Student: The target is the DOD-type homing endonuclease domain-containing protein from Candidatus Aenigmatarchaeota archaeon.

Target sequence: MRLNKIKPQSSKLTLAKVRLIARLKGDGSIYVSGRKKTNYFIKYESNNLAELKQFANDLKKVYGLRPKFTTYRSGINPRKFLKVVYVRSKLAYEDLQKYGPFTSREWRVPSCIKEASRRIQAEFLRIFFEDEGTVNVKGKEVRLYSINKVGLEEIRKMLRNFRIIAKIRGGFGQKRNVYAIIIRGKNNLSLFKKFIGFRSKRKNKKLEKIIRK

Starting minibinder: SSDEEIKQALLAEIESHVAEAEAMYESGNATPDDLDKNLDDLLSAVEKALEFSREPKFVLKVFELFAKYMDIEFGDIDEDEAYKLFVKFFFN

Predicted structure:
């Protein structure tokens, strides 16, 4: 039997592929490891099983892959176990790298997504804000922190396509490298909820709470 | 001063910024700029602590104070959200 179980990479920018890209820009990672640098990994971490399952299903849809679910100890809290879905695939790795970089310092919104339909852009933003965004009920805002100011400028520009006006504040911290993109005001938050939102019921409920006040 | 004494001083510094945030948010009198300055001070103190030591037990104590701060700022923040922010800010 041949070991070629990899489905052809889809060149189409489907919602499933956009979600994979967005998660890799957020909580996912793509890397090569092993002594000879021959292990091509695609990985996503979440304590929310629904998010892990969606990543796994999207890998199956786009690449025909069957990823594995596992847990491992947190490097920071040794009593905490992190839930992970991962797969090894050189072909999927190489295809996804066309939309790179994905590192925290260098990620950007891919040009094909910036130029895509509003439906594609909204799905990218929804997944990215699900992974990276928080809802500040006391401050009546949605915030997303990043060490990548240029990436956040691109997110702000994409939000503008939905008439959502966001601000960027920072650099915070000793290295002056932490920035926040901030969505506030009833109109901006209502548009965000309408066109983008979150996947999480908890985050959507918090967002609805600050809009109705 | 031993390493343990230095660790305690670093933790106390972080805790002072958490206490300041608690007072500001409870009073309701702090401006947005005051709150951002307190965040900046908190983040700088955490970085200073993590530059001094990466011992797992110490890092966990630093994380616990960071998570407490984030809960004060955001209210009802998920521990997983606080952890993601901690990693994003200090381990990238």
């Amino acid at each position: 039997m041949r070991l070629n179980k990899i489905k052809p990479q889809s060149s189409k920018l489907t919602l499933a592929k956009v979600r994979l890209i967005a998660r890799l820009k957020g909580d996912g990672s793509i890397y090569v490891s092993g002594r000879k640098k021959t292990n091509y990994f695609i990985k996503y971490e979440s304590n929310n099983l629904a998010e892990l399952k969606q990543f796994a299903n999207d890998l199956k849809k786009v690449y025909g892959l069957r990823p594995k679910f596992t847990t491992y100890r947190s490097g920071i809290n040794p009593r905490k176990f992190l839930k992970v879905v991962y797969v090894r695939s050189k072909l999927a790795y190489e295809d996804l790298q066309k939309y790179g970089p994905f590192t925290s310092r260098e990620w950007r919104v891919p040009s094909c997504i910036k130029e895509a339909s509003r439906r594609i852009q909204a799905e990218f933003l929804r997944i990215f804000f699900e992974d990276e965004g928080t809802v500040n009920v006391k401050g009546k805002e949605v915030r997303l922190y990043s060490i990548n100011k240029v990436g956040l400028e691109e997110i702000r520009k994409m939000l503008r396509n939905f008439r959502i006006i966001a601000k960027i504040r920072g650099g915070f911290g000793q290295k002056r490298n932490v920035y926040a993109i901030i969505i506030r005001g009833k109109n901006n938050l209502s548009l965000f909820k309408k066109f983008i939102g979150f996947r999480s019921k908890r985050k959507n409920k918090k967002l609805e709470k600050i809009i109705r006040k | 001063s031993s390493d343990e004494e230095i660790k305690q001083a670093l933790l106390a510094e972080i805790e002072s910024h958490v206490a300041e945030a608690e007072a500001m948010y409870e009073s309701g009198n702090a401006t947005p700029d005051d709150l951002d300055k307190n965040l900046d001070d908190l983040l700088s103190a955490v970085e200073k602590a993590l530059e001094f030591s990466r011992e797992p037990k110490f890092v966990l104590k630093v994380f616990e104070l960071f998570a407490k701060y984030m809960d004060i700022e955001f209210g009802d923040i998920d521990e997983d959200e606080a952890y993601k922010l901690f990693v994003k800010f200090f381990f990238n």

Tutor: Every structure and every effect on binding discussed here is a computed prediction, not a measurement.

Student: The first mutant changes the binder's L to F at position 60 and F to D at position 89. What happens?

Tutor: L60, in helix 3, rests against target N77, and F89, in helix 4, against target Y145 and V178. Predicted affinity falls sharply, and the model cannot place the binder with confidence. Putting a charge into a hydrophobic contact is a plausible cause, though the bulkier ring at 60 could also contribute.

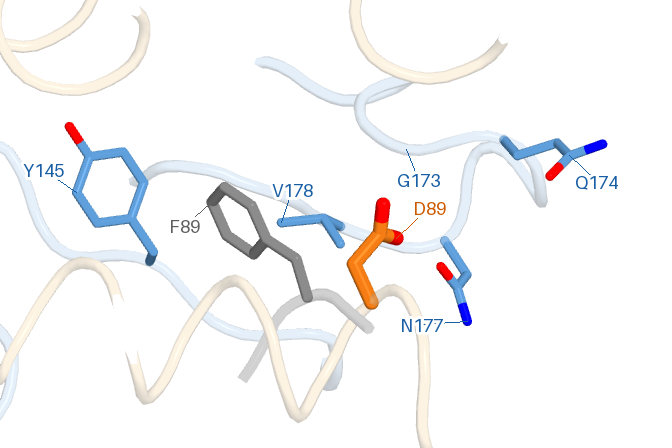
F to D at position 89 near target Y145 and V178, with the old side chain gray, the new one orange and target residues blue. Throughout, dashed lines are the polar contacts of just the one model drawn; some don't hold up in repeat predictions, and the text doesn't count them.

Student: What about E to G at position 51?

Tutor: E51, in helix 2, hydrogen-bonds to target Q174. Predicted affinity holds about level. Glycine makes no lasting contact with the target, so that bond seems to be worth little. The starting design remains the running best.

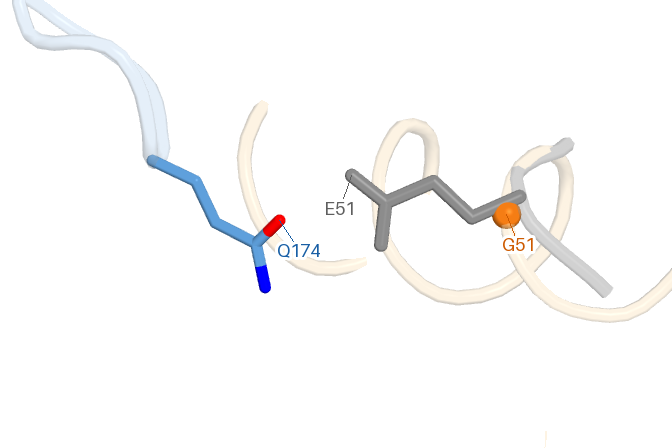
E to G at position 51, beside target Q174.

Student: And E to Q at position 73 with F to H at position 89?

Tutor: E73, in helix 3, hydrogen-bonds to target Y145, while F89 touches that tyrosine and target V178. This mutant is less likely to bind, by the model. Q73 only grazes target N136 and K138, and H89 keeps the tyrosine but loses the valine. Position 89 may prefer a nonpolar side chain, but the lost bond at 73 could matter too.

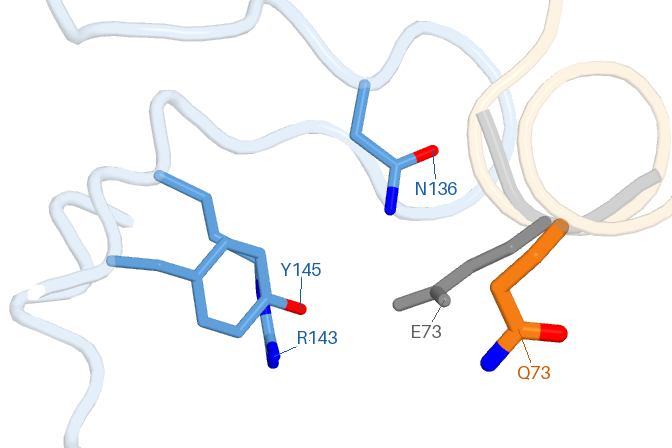
E to Q at position 73, with target N136, R143 and Y145.

Student: How does D to S at position 40 fare?

Tutor: D40, in helix 2, lies against target F172, hydrogen-bonds to the backbone of target G173 and forms a salt bridge with target R176. Predicted affinity rises, making this the running best. Serine keeps the first two contacts and gives up the salt bridge, so contacts alone don't explain the gain. Perhaps a small neutral hydroxyl sheds its water more easily than a carboxylate beside an aromatic ring.

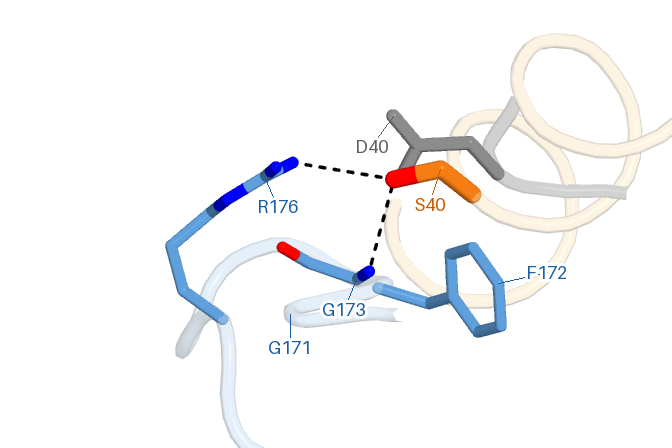
D to S at position 40, with target F172, G173 and R176.

Student: With S40 carried forward, what do D to N at position 36 and F to N at position 74 do?

Tutor: D36, in helix 2, pairs with target R169 and touches target F172. F74, in helix 3, covers target T134, N136, R143 and Y145. Predicted affinity hardly moves, and neither change is kept. N36 still touches the phenylalanine and hydrogen-bonds to target R143, while N74 bonds to target T134 and, through its own backbone, target K206. These polar contacts may offset the lost packing and salt bridges.

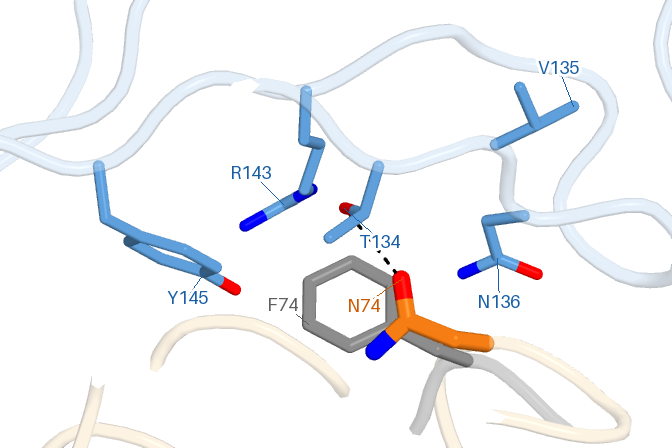
F to N at position 74, among target T134, N136, R143 and Y145.

Student: What comes of F to D at position 86?

Tutor: F86, in helix 4, sits against target I76. By the model, this mutant is far less likely to bind. Aspartate finds no stable partner, and contacts elsewhere slip, including binder L43 with target V178 and binder E73's bond to target Y145. The ring probably both covers the hydrophobic isoleucine and helps hold the binder's helices in position, which a short charged group cannot do.

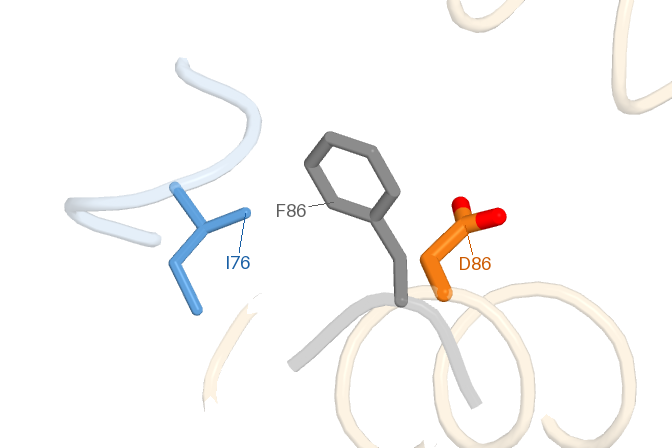
F to D at position 86, beside target I76.

Student: How about E to Q at position 79 plus E to Y at position 81?

Tutor: Both are in helix 4. E79 hydrogen-bonds to target N77 and pairs with target K80, and E81 makes salt bridges with target R202 and K203. The mutant is about as likely to bind as the running best, by the model. Q79 has no persistent contact, and Y81 bonds to the backbone of target E132. The salt bridges may add little, as is common where water competes for the charges.

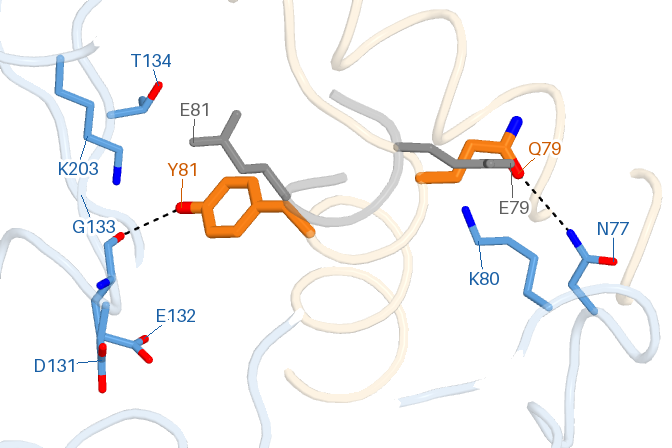
E to Q at position 79 and E to Y at position 81, with target N77, K80, E132 and K203.

Student: And F to L at position 91?

Tutor: F91, in the binder's terminal loop, leans on target I76. Predicted affinity is essentially unchanged. Leucine reaches the same residue, suggesting that an aromatic ring is unnecessary here.

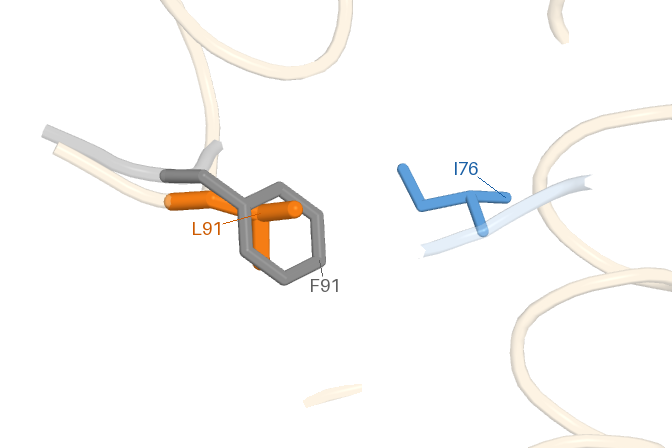
F to L at position 91, next to target I76.

Student: What happens with Y to E at position 83 and F to I at position 89?

Tutor: Y83, in helix 4, hydrogen-bonds to target S74 and touches target I76 and L82. F89 meets target Y145 and V178. This mutant is more likely to bind, by the model, and becomes the running best. E83 keeps target S74 and I76, while I89 keeps target V178. Nearby, binder K84 and K88 gain bonds to the backbones of target E45 and G26, respectively. Smaller side chains may let the helix settle differently, with position 89 staying hydrophobic as it does not with aspartate or histidine. Neither change can be credited alone.

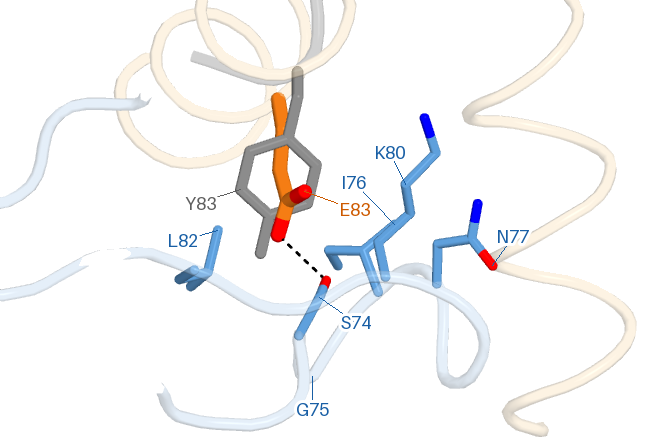
Y to E at position 83, with target S74, I76, K80 and L82.

Student: Building on S40, E83 and I89, what does F to L at position 74 do?

Tutor: F74 lies across target T134, N136, R143 and Y145, and its backbone now bonds to target K206. Predicted affinity stays about where it is, so phenylalanine remains. Leucine still covers target T134, R143 and Y145. Together with the earlier asparagine, this suggests a tolerant position.

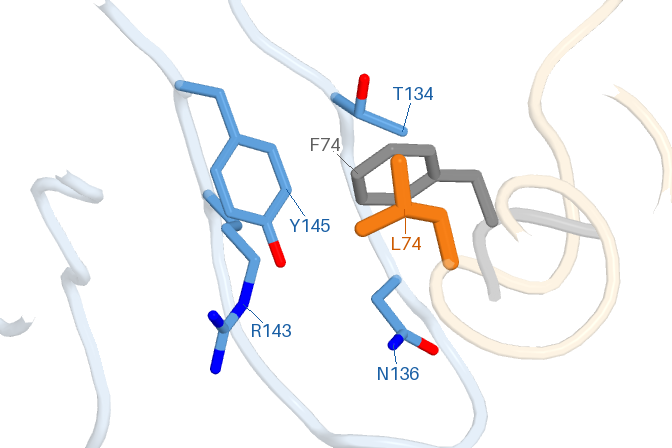
F to L at position 74, among target T134, N136, R143 and Y145.

Student: And N to Q at position 92?

Tutor: N92, the binder's last residue, touches target R105 and I147. There is no real shift in predicted affinity. Glutamine meets the same pair, so the longer amide apparently adds nothing.

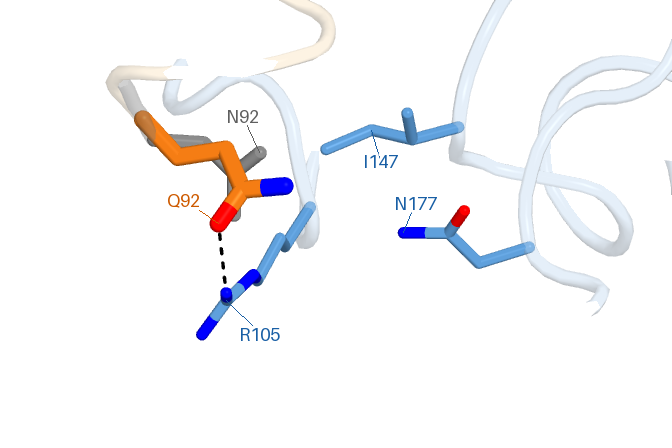
N to Q at position 92, near target R105 and I147.

Student: What about E to Q at position 47?

Tutor: E47, in helix 2, hydrogen-bonds to the backbone of target Q174 and K175 and rests on the former. By the model, binding is about equally likely. Glutamine lies against both residues without those bonds, so the charge seems dispensable. The running best stands.

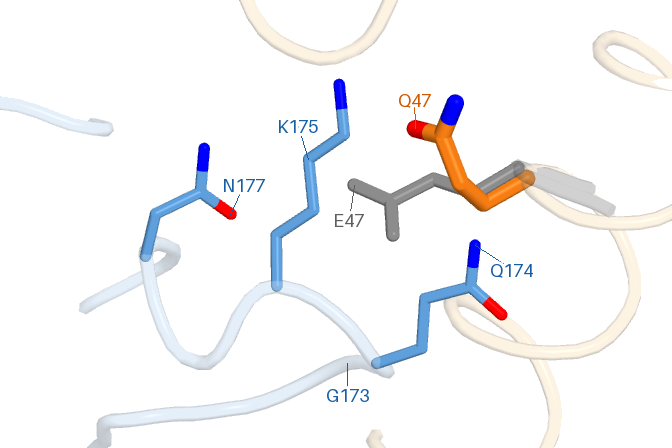
E to Q at position 47, beside target Q174 and K175.

Student: How do E to N at position 51 and D to W at position 76 fare?

Tutor: E51 bonds to target Q174, and D76, in the loop before helix 4, forms salt bridges with target R202 and K206. Predicted affinity falls. N51 only brushes its partner, and W76 lies against the arginine with both salt bridges gone. Since glycine is tolerated at 51, losing the acid beside two positive residues is the likelier cause, though it is not isolated.

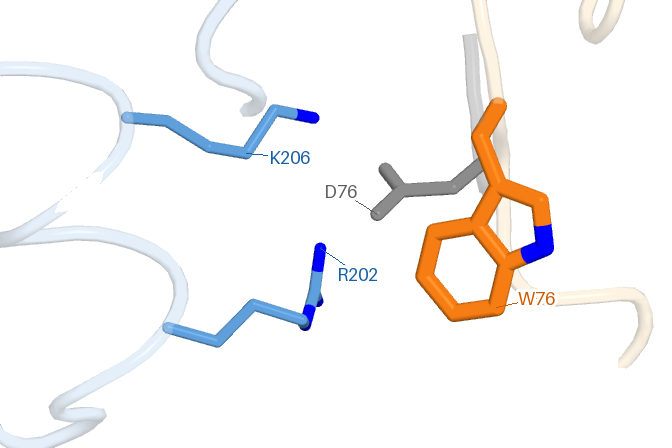
D to W at position 76, with target R202 and K206.

Student: What does L to R at position 39 do?

Tutor: L39, in helix 2, nestles against target Y145 and F172. The change makes the design less likely to bind, by the model. Arginine keeps both contacts and even hydrogen-bonds to the tyrosine, but its charge sits close to target R143, which loses its salt bridge with binder D36. Repulsion probably outweighs the new bond.

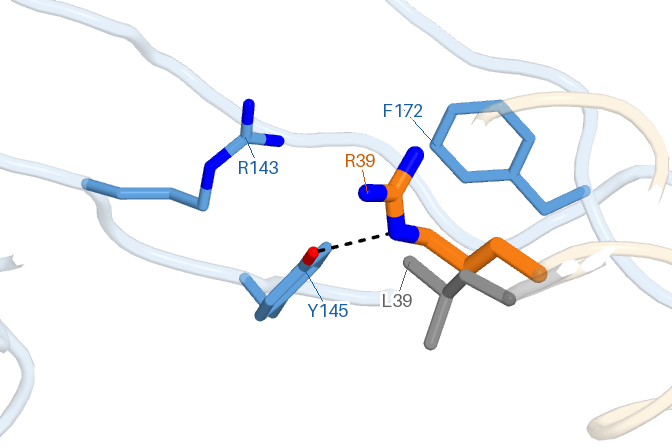
L to R at position 39, with target R143, Y145 and F172.

Student: And F to K at position 63 with E to M at position 73?

Tutor: Both are in helix 3. F63 touches target I76. In the running best, E73 pairs with target R143, bonds to and rests on target Y145, and bonds through its backbone to target N136. Predicted affinity falls steeply. K63 still reaches the isoleucine, while M73 retains only the backbone bond. A charge in a hydrophobic patch, the loss of the acid's partners, or both could be responsible.

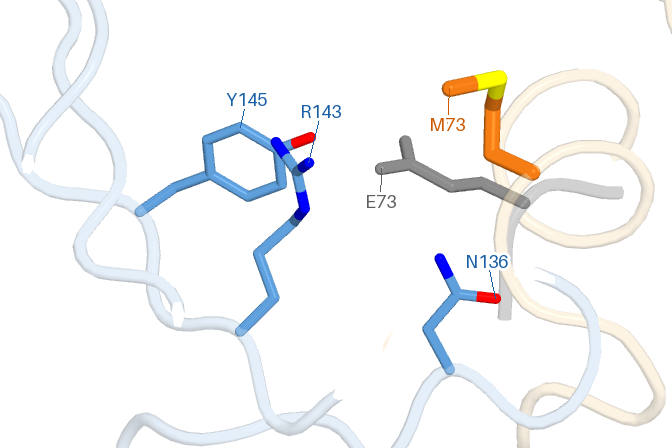
E to M at position 73, near target N136, R143 and Y145.

Student: What about E to T at position 51 with L to H at position 85?

Tutor: E51 has its bond to target Q174, and L85, in helix 4, presses on target Y145. Here predicted affinity falls. T51 holds no regular contact, and H85 merely skims target E132, T134 and Y145. Given the glycine result at 51, the loss of leucine's nonpolar fit is the more likely explanation.

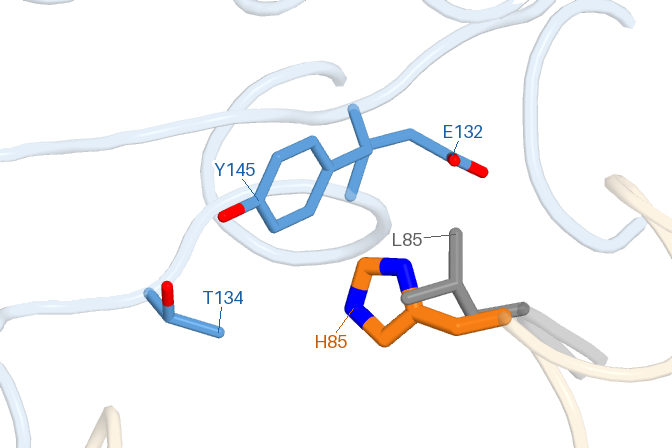
L to H at position 85, with target E132, T134 and Y145.

Student: Which design is best overall?

Tutor: The one with D to S at position 40, Y to E at position 83 and F to I at position 89. It is far more likely to bind than the start, by the model, and its interface is predicted with confidence.

Its sequence: SSDEEIKQALLAEIESHVAEAEAMYESGNATPDDLDKNLSDLLSAVEKALEFSREPKFVLKVFELFAKYMDIEFGDIDEDEAEKLFVKIFFN

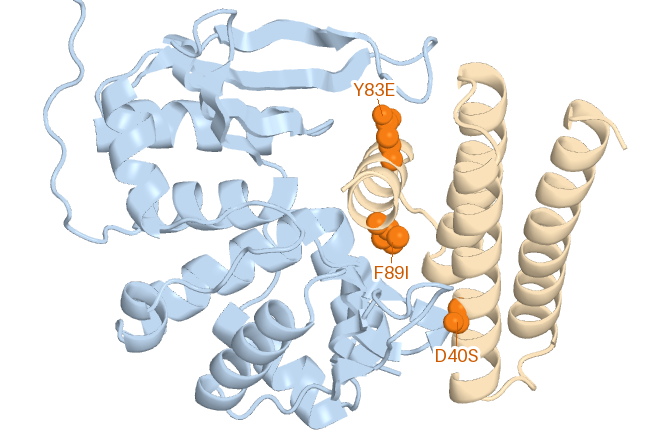
The whole final complex, with the target pale blue, the binder pale orange and the side chains that differ from the start as orange spheres.

Student: So what does this target want from a binder?

Tutor: The predictions favor nonpolar cover on two patches. Binder F63, F86 and V87 gather around target I76, with the clearest evidence for F86. Binder L39, L43, L85 and I89 cover target Y145, F172 and V178. Beside these patches, the predictions favor serine over aspartate at 40, and glutamate at 83 together with isoleucine at 89.

Acids at binder 73 and 76, facing target R143, R202 and K206, look worth keeping, although that evidence comes from paired changes. Binder K84 and K88 meet target D27, and K88 also target E132, but neither is varied. Binder positions 36, 47, 51, 74, 79, 81, 91 and 92 each accept a change with little predicted effect. Above all, the predictions favor keeping charged or polar side chains out of the hydrophobic contacts, and positive charge away from target R143.